Substitutions in a nanobody against a YdhG-like domain-containing protein

The target is a YdhG-like domain-containing protein from a Bacteroidia bacterium.

Target sequence: MNEKITDYIKNAPPGHREILEVLRGLILETVEGVVEEYKWRRPVFVKGSEFAYLRDASKHVALGFYKGHLLEDQKGLLEGEGIEMRHIKFHKLEDIDREQLKKWIAAASLG

Starting nanobody, numbered sequentially along the chain shown: QVQLQESGGGLEQPGGSLRLSCATSGVSSGILLVGWYRQAPGKQRELVATFIAKKYQHYADFVEGRFTISRDNAKNTVYLQMNGLRPEDTAVYYCHAIALGDTGTPLKSYWGQGTQVTVSS

Co-folded model of the target and the binder:
């Protein structure tokens, strides 16, 4: 596990720490051979190419997908103004839909 | 219902060892994170060690290689082996889990009642 990412999570506010830990765990569990990198001041996840990131913002935690425009999003949960990048925000543990996130993480890692 | 029950605390001398146990029950989809926190009198609860994604371990800096987290899935139990105990390790130690409880429930944080560890000075 990447120590800079561990430090990033440790330094987050207590409520955000739990969310970040769960999201990191879901990515590591879902994607075999995933590489963790710390760049652009955030955790970044790589399988062939960068596919996801985590960001600790002042009021929420974000899970982002660099090619998020390719993900199936029937409920309209993904946000983003750019051509490709999309993200989803979490304010509390309850906001995490484990099964939906596993599907998006797996799909993002393939593309 | 998700239940966490700690045991194994006690009084020990500096340099001694203790093994804490956390029995887990009532988890329908398994545990995503499980680990240990501690709280000394007058201080905030702080992370000691955690298991992530069934195979990754993280330790707080103050552990300095003295503690080891492990699990026995057949017994639904998580352990904290504490070696090289110091007076500063005196605290109530809490088992912590983030898990799905009963069907259809969102992820929640669960805490045990705590076990006292006292290291004489």
């Amino acid at each position: 596990m990447n120590e800079k990412i561990t430090d990033y999570i440790k330094n987050a506010p207590p409520g955000h720490r739990e969310i970040l830990e769960v999201l990191r765990g879901l990515i590591l569990e879902t994607v075999e051979g995933v590489v963790e990198e710390y760049k652009w001041r955030r955790p970044v996840f790589v399988k062939g190419s960068e596919f996801a990131y985590l960001r600790d913002a002042s009021k929420h935690v974000a899970l982002g997908f660099y090619k998020g425009h390719l993900l199936e999003d029937q409920k309209g949960l993904l946000e983003g103004e750019g051509i490709e990048m999309r993200h989803i925000k979490f304010h509390k543990l309850e906001d995490i839909d484990r099964e939906q996130l596993k599907k998006w993480i797996a799909a993002a890692s393939l593309g | 219902q998700v239940q966490l029950q700690e045991s194994g605390g006690g009084l020990e001398q500096p340099g001694g060892s203790l093994r804490l146990s956390c029995a887990t029950s009532g988890v329908s989809s398994g545990i995503l994170l499980v680990g240990w926190y501690r709280q000394a009198p007058g201080k905030q609860r702080e992370l000691v060690a955690t298991f992530i994604a069934k195979k990754y371990q993280h330790y707080a800096d103050f552990v300095e290689g003295r503690f080891t987290i492990s699990r026995d899935n057949a017994k639904n139990t998580v352990y904290l082996q504490m070696n090289g105990l110091r007076p500063e390790d005196t605290a109530v130690y809490y088992c912590h889990a983030i898990a799905l409880g009963d069907t259809g429930t969102p992820l929640k944080s669960y805490w045990g009642q705590g076990t006292q560890v006292t290291v004489s000075s």

The structures and the effects on binding described here are all computational calls, based on how a structure prediction model judged each interface; none was measured.

1. The first trial combined L32E+L33I, both in CDR1 of the binder. In the starting design, the first parent, L32 packed against target R98, and L33 against target E21 and V22. The pair was predicted to be neutral, and the parent stayed in place. E32 kept its contact with R98 and added a salt bridge to it, but it also sat near the like charge of target E29. I33 held on to E21 and V22, while binder D61 lost its salt bridge with target K10. The charge gained and the charge lost may roughly have cancelled.

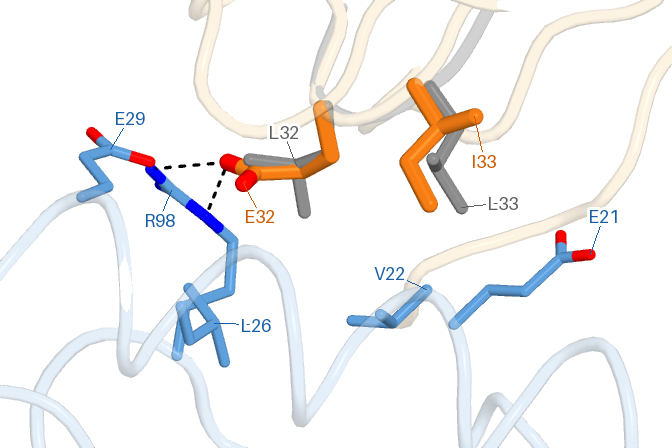
Close-up of L32E+L33I, with the old side chains in gray, the new ones in orange and target residues, including E21, V22, E29 and R98, in blue. Each close-up shows one of several predicted models, with close polar atoms joined by dashes; the text follows the consensus of the predictions, so the two can differ.

2. The next trial joined I52A in CDR2 to H96Y in CDR3. I52 made only light contact with target M1, E21 and G25, whereas H96 hydrogen-bonded to target E18. Predicted binding was far weaker, so the parent was unchanged. The model could not place this variant with confidence, which leaves no new contacts to interpret. Alanine offers less hydrophobic surface than isoleucine and tyrosine is bulkier than histidine; either change might have contributed, and the trial cannot separate them.

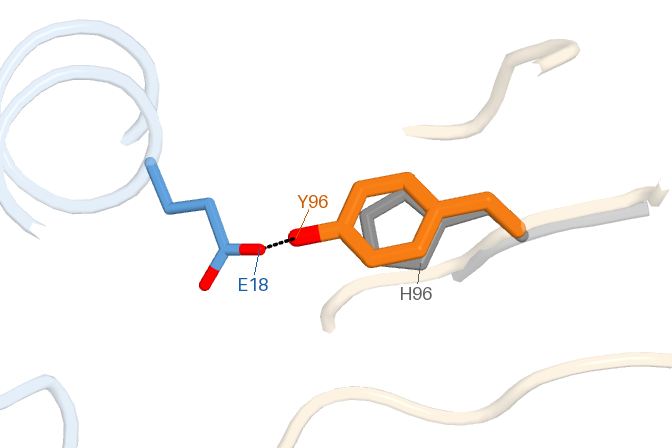
Close-up of H96Y beside target E18.

3. This trial tested A53T+P106Y. In the parent, A53 of CDR2 lay against target G25, and P106 of CDR3 against target E94. The variant ranked lower in the predictions and was not carried forward. Again the predicted placement was too uncertain to show what T53 or Y106 touched. One possible reason is size, since threonine is larger than alanine and had to fit beside the target's helix at G25.

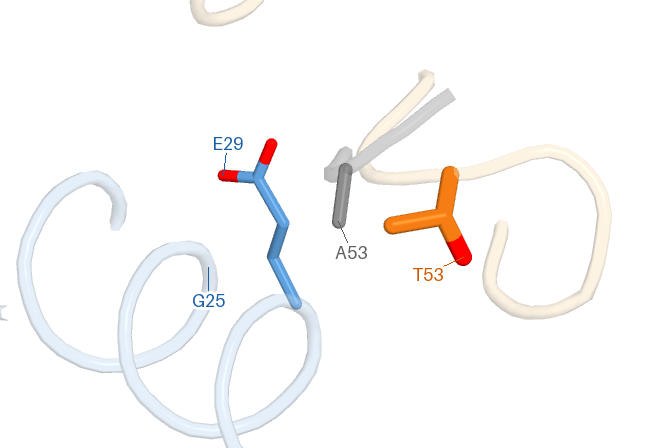
Close-up of A53T, with target residues G25 and E29.

4. Y56L+L107E came next. Y56, in CDR2, packed on target M1 and L28; L107, in CDR3, packed on target I96. The combination was predicted to be strongly deleterious, and the parent remained. No reliable new contacts could be read from the model. A plausible inference is that the negative charge of E107 suited hydrophobic I96 poorly, though the loss of the tyrosine ring at position 56 may have mattered as well.

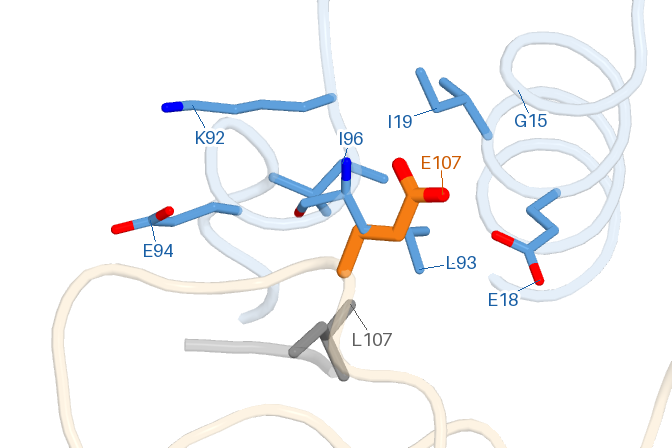
Close-up of L107E, laid onto the earlier design's pose, with target residues including E18, L93, E94 and I96.

5. Here H58V in CDR2 was paired with P106K in CDR3. H58 had packed on target T6, and P106 on target E94. Predicted binding was far stronger, and this double variant became the new parent. V58 made light contact with target M1, T6, K10 and R24, and K106 lightly touched E94. The backbone of binder Y59 gained a hydrogen bond to K10, while D61 came near the like charges of target E3 and D7. Opposite charges on K106 and E94 may have helped, but these modest contacts do not account for so large a gain.

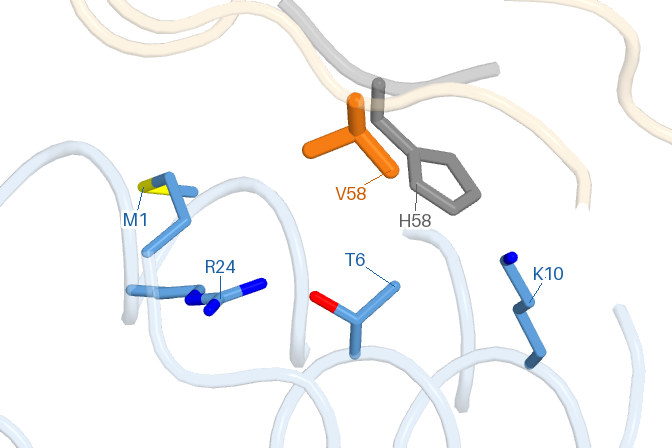
Close-up of H58V, with target residues M1, T6, K10 and R24.

6. L33V+K54S changed CDR1 and CDR2 together. L33 packed on target E21 and V22, while K54 had no steady contact with the target. The pair was predicted to be beneficial and was carried forward as the parent. V33 still packed on E21, and S54, like the lysine before it, made no steady contact. Elsewhere, binder I52 now packed on E21 and L107 on target R98, and D61 was no longer close to E3. The extra contacts from I52 and L107 may have offset the smaller side chain at position 33.

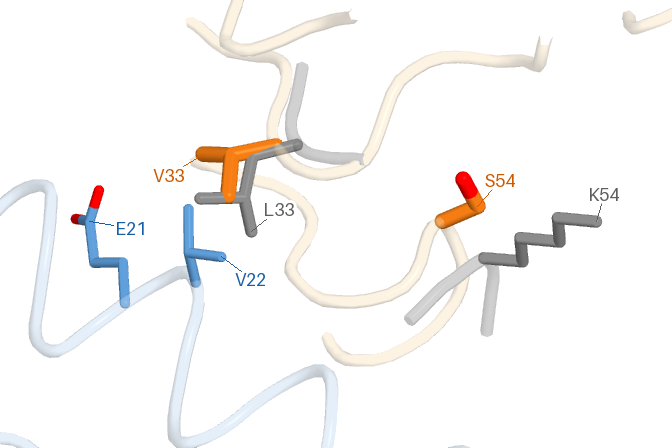
Close-up of L33V+K54S, with target residues E21 and V22.

7. The seventh trial was L32V+I52Y. In the parent, L32 packed on target R98 and I52 on target E21. Predicted binding was about the same, and the parent was retained. V32 kept the contact with R98. Y52 reached further than isoleucine, packing on target M1, E21 and R24, and binder L107 added a contact with target L93. The contacts do not explain why this broader interface brought no predicted gain.

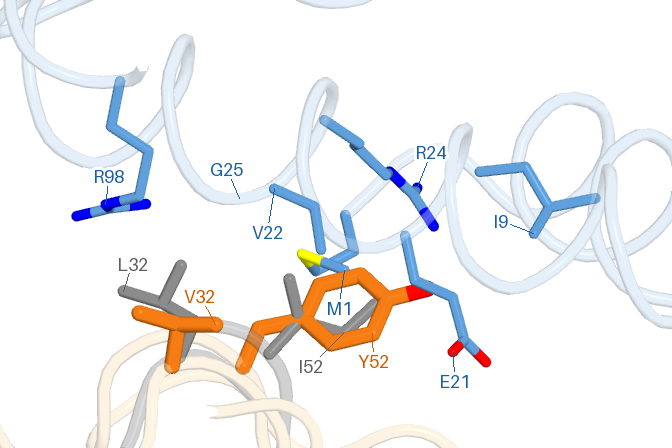
Close-up of L32V+I52Y, with target residues including M1, E21, R24 and R98.

8. I52L+V58S altered two CDR2 positions. I52 packed on target E21, and V58 lightly touched target M1, T6, K10 and R24. The variant ranked lower in the predictions, leaving the parent as it was. L52 kept E21 and also packed on R24, but S58 retained only a slight contact with T6. Serine is smaller and more polar than valine, which may be why position 58 lost much of its reach.

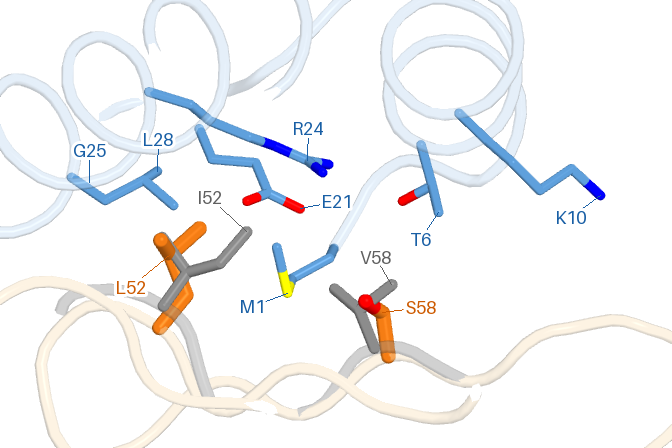
Close-up of I52L+V58S, with target residues including M1, T6, K10, E21 and R24.

9. I52L was then combined with A53G, again in CDR2. I52 packed on target E21, and A53 on target G25. This pair was predicted to be beneficial and became the new parent. L52 packed on E21 and R24, while G53 only brushed target E29. Binder Y37 gained a hydrogen bond to E21, and S54 gained hydrogen bonds to E29 from both its backbone and its side chain; D61 lost its salt bridge with target K10. Glycine, having no side chain, may have left room for S54 to approach E29. Because the preceding trial also contained I52L, the different outcomes point to the partner substitution.

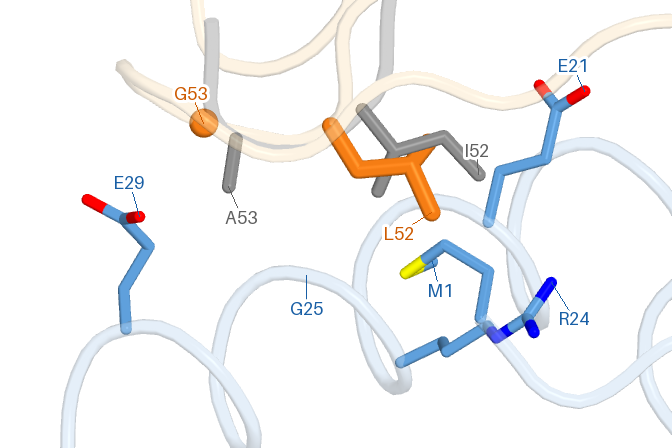
Close-up of I52L+A53G, with target residues M1, E21, R24, G25 and E29.

10. Y56T+L107S followed. Y56 now packed on target M1, L28 and E29, with its side chain hydrogen-bonded to the backbone of L28, and L107 packed on target I96. Predicted binding was far weaker, and the parent stood. T56 kept M1 and L28 but lost E29 and the hydrogen bond. S107 packed on target L93 instead of I96, and binder L32 added a contact with target V22. The smaller, non-aromatic T56 probably replaced tyrosine poorly, although L107S may share the blame.

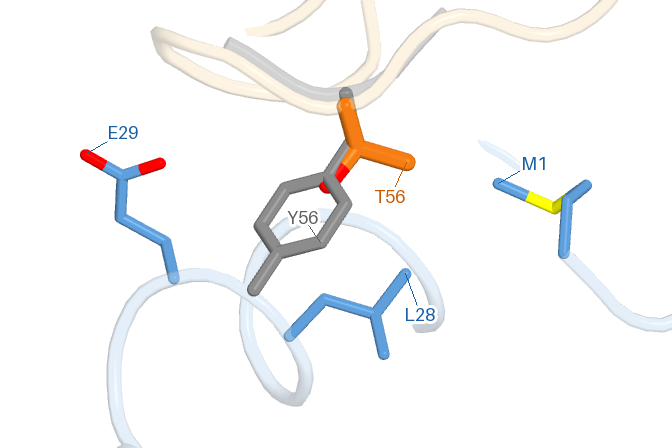
Close-up of Y56T, with target residues M1, L28 and E29.

11. I98V+L107I made two conservative changes in CDR3. I98 packed on target E18, V22 and L93, and L107 on target I96. The result was predicted to be neutral, so the parent did not change. V98 gave up E18 but kept V22 and L93, and I107 stayed on I96. The backbone of binder S29 gained a hydrogen bond to target R98, L32 packed on V22, and D61 regained its salt bridge with K10. All the side chains exchanged were aliphatic, which fits the small effect.

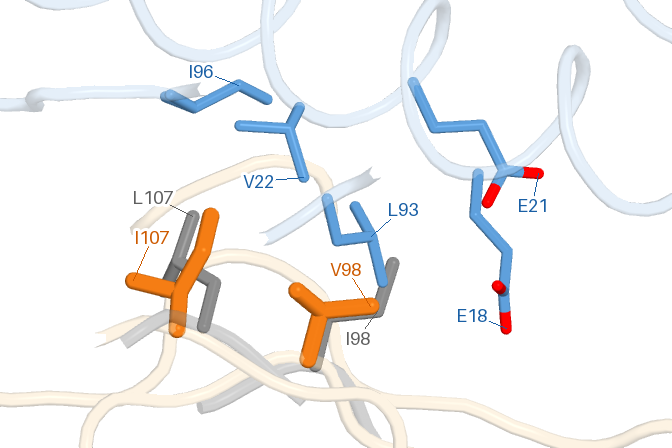
Close-up of I98V+L107I, with target residues E18, E21, V22, L93 and I96.

12. This trial paired K55L with Y56D in CDR2. K55 lightly touched target E29; Y56 packed on target M1, L28 and E29 and hydrogen-bonded to the backbone of L28. The pair was predicted to be strongly deleterious and was set aside. L55 had no steady contact with the target. D56 kept M1 and L28 but lost E29 and the hydrogen bond, and both S54 hydrogen bonds to E29 disappeared. Replacing a positive charge and adding a negative one near E29 likely made this region less favorable.

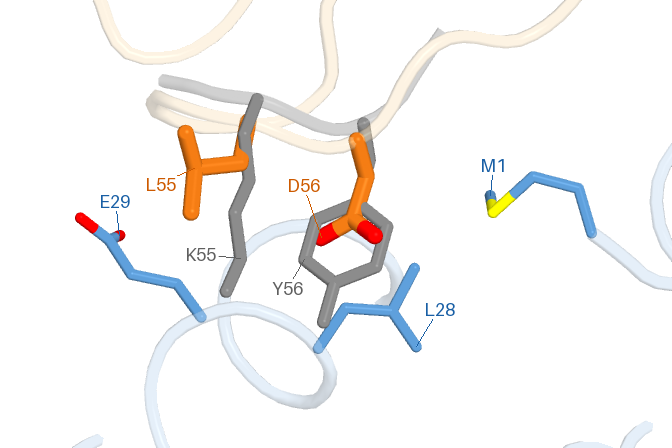
Close-up of K55L+Y56D, with target residues M1, L28 and E29.

13. L32N+G53L touched CDR1 and CDR2. L32 packed on target R98, and G53 made slight contact with target E29. Predicted binding dropped sharply, and the parent was kept. N32 only grazed V22 and R98, whereas L53 packed on G25 and E29. Binder L107 gained V22, but Y37 lost its hydrogen bond to E21, L52 its contact with R24, and S54 its backbone hydrogen bond to E29. The bulk of L53 may have disturbed its neighbors, despite the added packing.

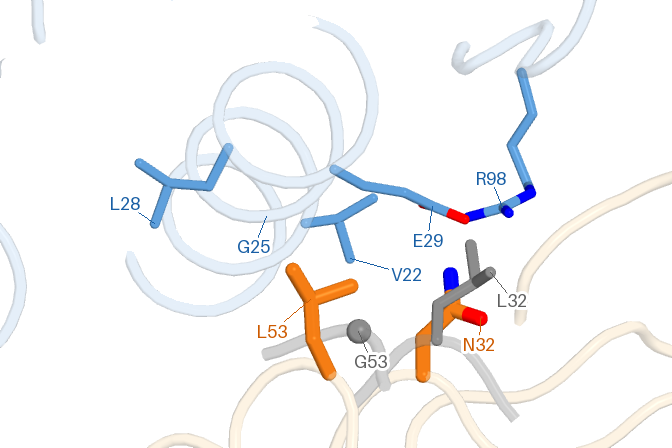
Close-up of L32N+G53L, with target residues V22, G25, L28, E29 and R98.

14. Y56K+L107F was tried next. Y56 packed on target M1, L28 and E29 and hydrogen-bonded to the backbone of L28, while L107 packed on target I96. The variant was predicted to be deleterious, and the parent held. K56 kept L28 and formed a salt bridge with target E36, but it sat near the like charge of R24. F107 packed on V22, L26, L93, I96 and R98; binder L32 shifted from R98 to V22 and L26. Repulsion between K56 and R24 may have contributed, and the wider contacts of F107 did not compensate.

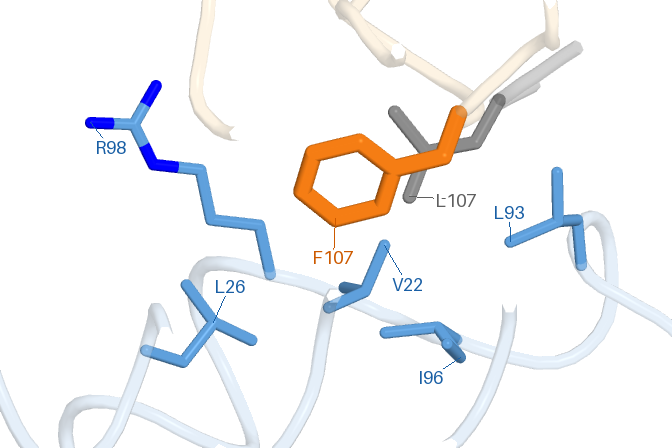
Close-up of L107F, with target residues V22, L26, L93, I96 and R98.

15. H96R+I98S changed two CDR3 positions. H96 hydrogen-bonded to and packed on target E18, while I98 packed on target E18, V22 and L93. Predicted binding was weaker, and the parent remained. R96 still packed on E18 and formed salt bridges with E18 and E21. S98, however, only skimmed V22 and L93, and Y56 lost its hydrogen bond to L28 and its packing on E29. Small, polar serine was probably a poor match for V22 and L93, even with new salt bridges nearby.

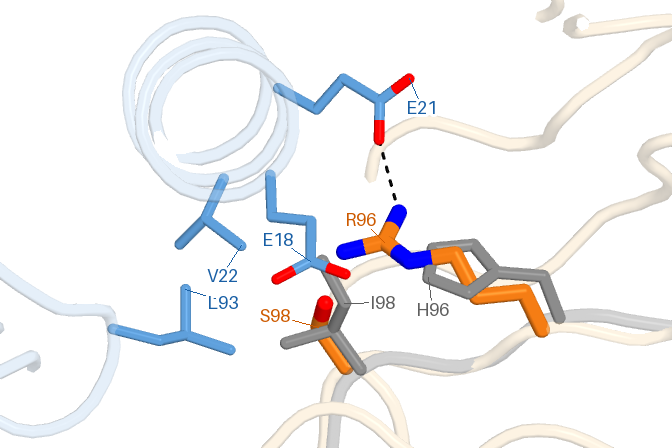
Close-up of H96R+I98S, with target residues E18, E21, V22 and L93.

16. I98F+L107F placed two aromatic rings in CDR3. I98 packed on target E18, V22 and L93, and L107 on target I96. The pair ranked far lower in the predictions and was not adopted. The binder's predicted pose shifted, and neither phenylalanine made steady contact with the target. V33 lost its packing on E21, Y37 its hydrogen bond to E21, and Y56 its hydrogen bond to the backbone of L28. Two larger side chains may have been too bulky together for the original arrangement.

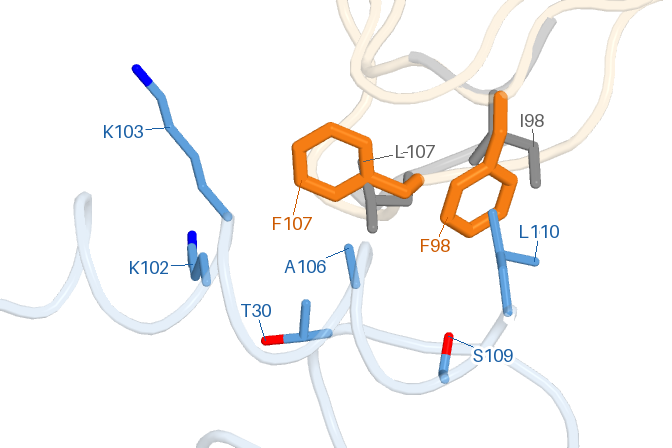
Close-up of I98F+L107F, with the old binder laid onto the new pose and target residues including T30, K102, K103 and L110.

17. The last trial joined Y56I in CDR2 to S109T in CDR3. Y56 packed on target M1, L28 and E29 and hydrogen-bonded to the backbone of L28; binder S109 hydrogen-bonded to target E18. Predicted binding was far weaker, leaving the parent unchanged. I56 kept M1 and L28 but lost E29 and the hydrogen bond. T109 touched E18 and L93 only lightly, and H96 lost both its hydrogen bond and its packing on E18. Isoleucine cannot replace tyrosine's polar hydroxyl, a likely part of the loss, but S109T cannot be excluded.

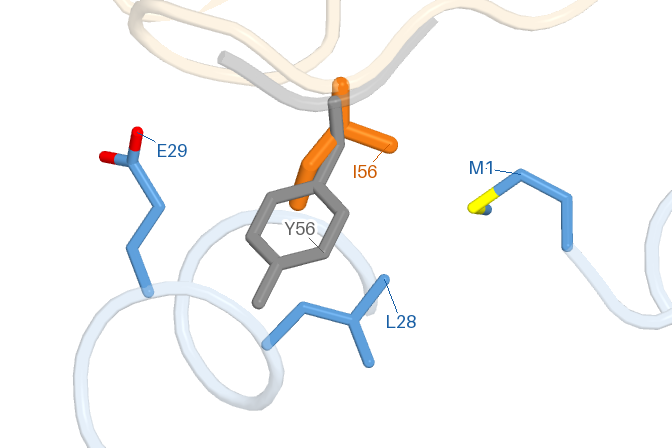
Close-up of Y56I, with target residues M1, L28 and E29.

The overall best was the design from trial 9, which carried H58V+P106K, L33V+K54S and I52L+A53G. Its predicted binding was far stronger than that of the starting nanobody.

Final nanobody sequence: QVQLQESGGGLEQPGGSLRLSCATSGVSSGILVVGWYRQAPGKQRELVATFLGSKYQVYADFVEGRFTISRDNAKNTVYLQMNGLRPEDTAVYYCHAIALGDTGTKLKSYWGQGTQVTVSS

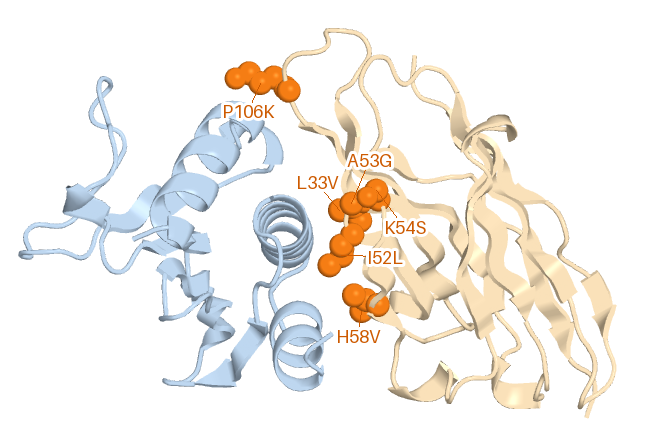
The whole final complex, with the target in pale blue, the binder in pale orange and the side chains that differ from the start as orange spheres.

For this target, the predictions favor a CDR2 that keeps tyrosine at binder position 56, facing target M1, L28 and E29. Leucine, threonine, aspartate, lysine and isoleucine there all appeared in weaker variants, though always with a second substitution. Position 53 seems to want a very small residue: glycine was in a winning pair, while threonine and leucine were in losing ones. Leucine at 52 and serine at 54 suit the final arrangement, with S54 hydrogen-bonding to target E29. Valine is preferred over serine at 58, a comparison supported by the two trials that shared I52L.

In CDR1, aliphatic residues at 32 and 33 work well near target R98 and E21; glutamate at 32 was also tolerated. In CDR3, positions 98 and 107 favor medium-sized aliphatic side chains against target V22, L93 and I96. Polar, charged or aromatic replacements there came with weaker predictions, but never alone. H96 and S109 are best kept for their hydrogen bonds to target E18, and lysine at 106 is a reasonable choice beside target E94. The main things to avoid are bulk at 53, loss of the tyrosine at 56, and polar or oversized side chains at 98; more contacts alone did not ensure a better prediction.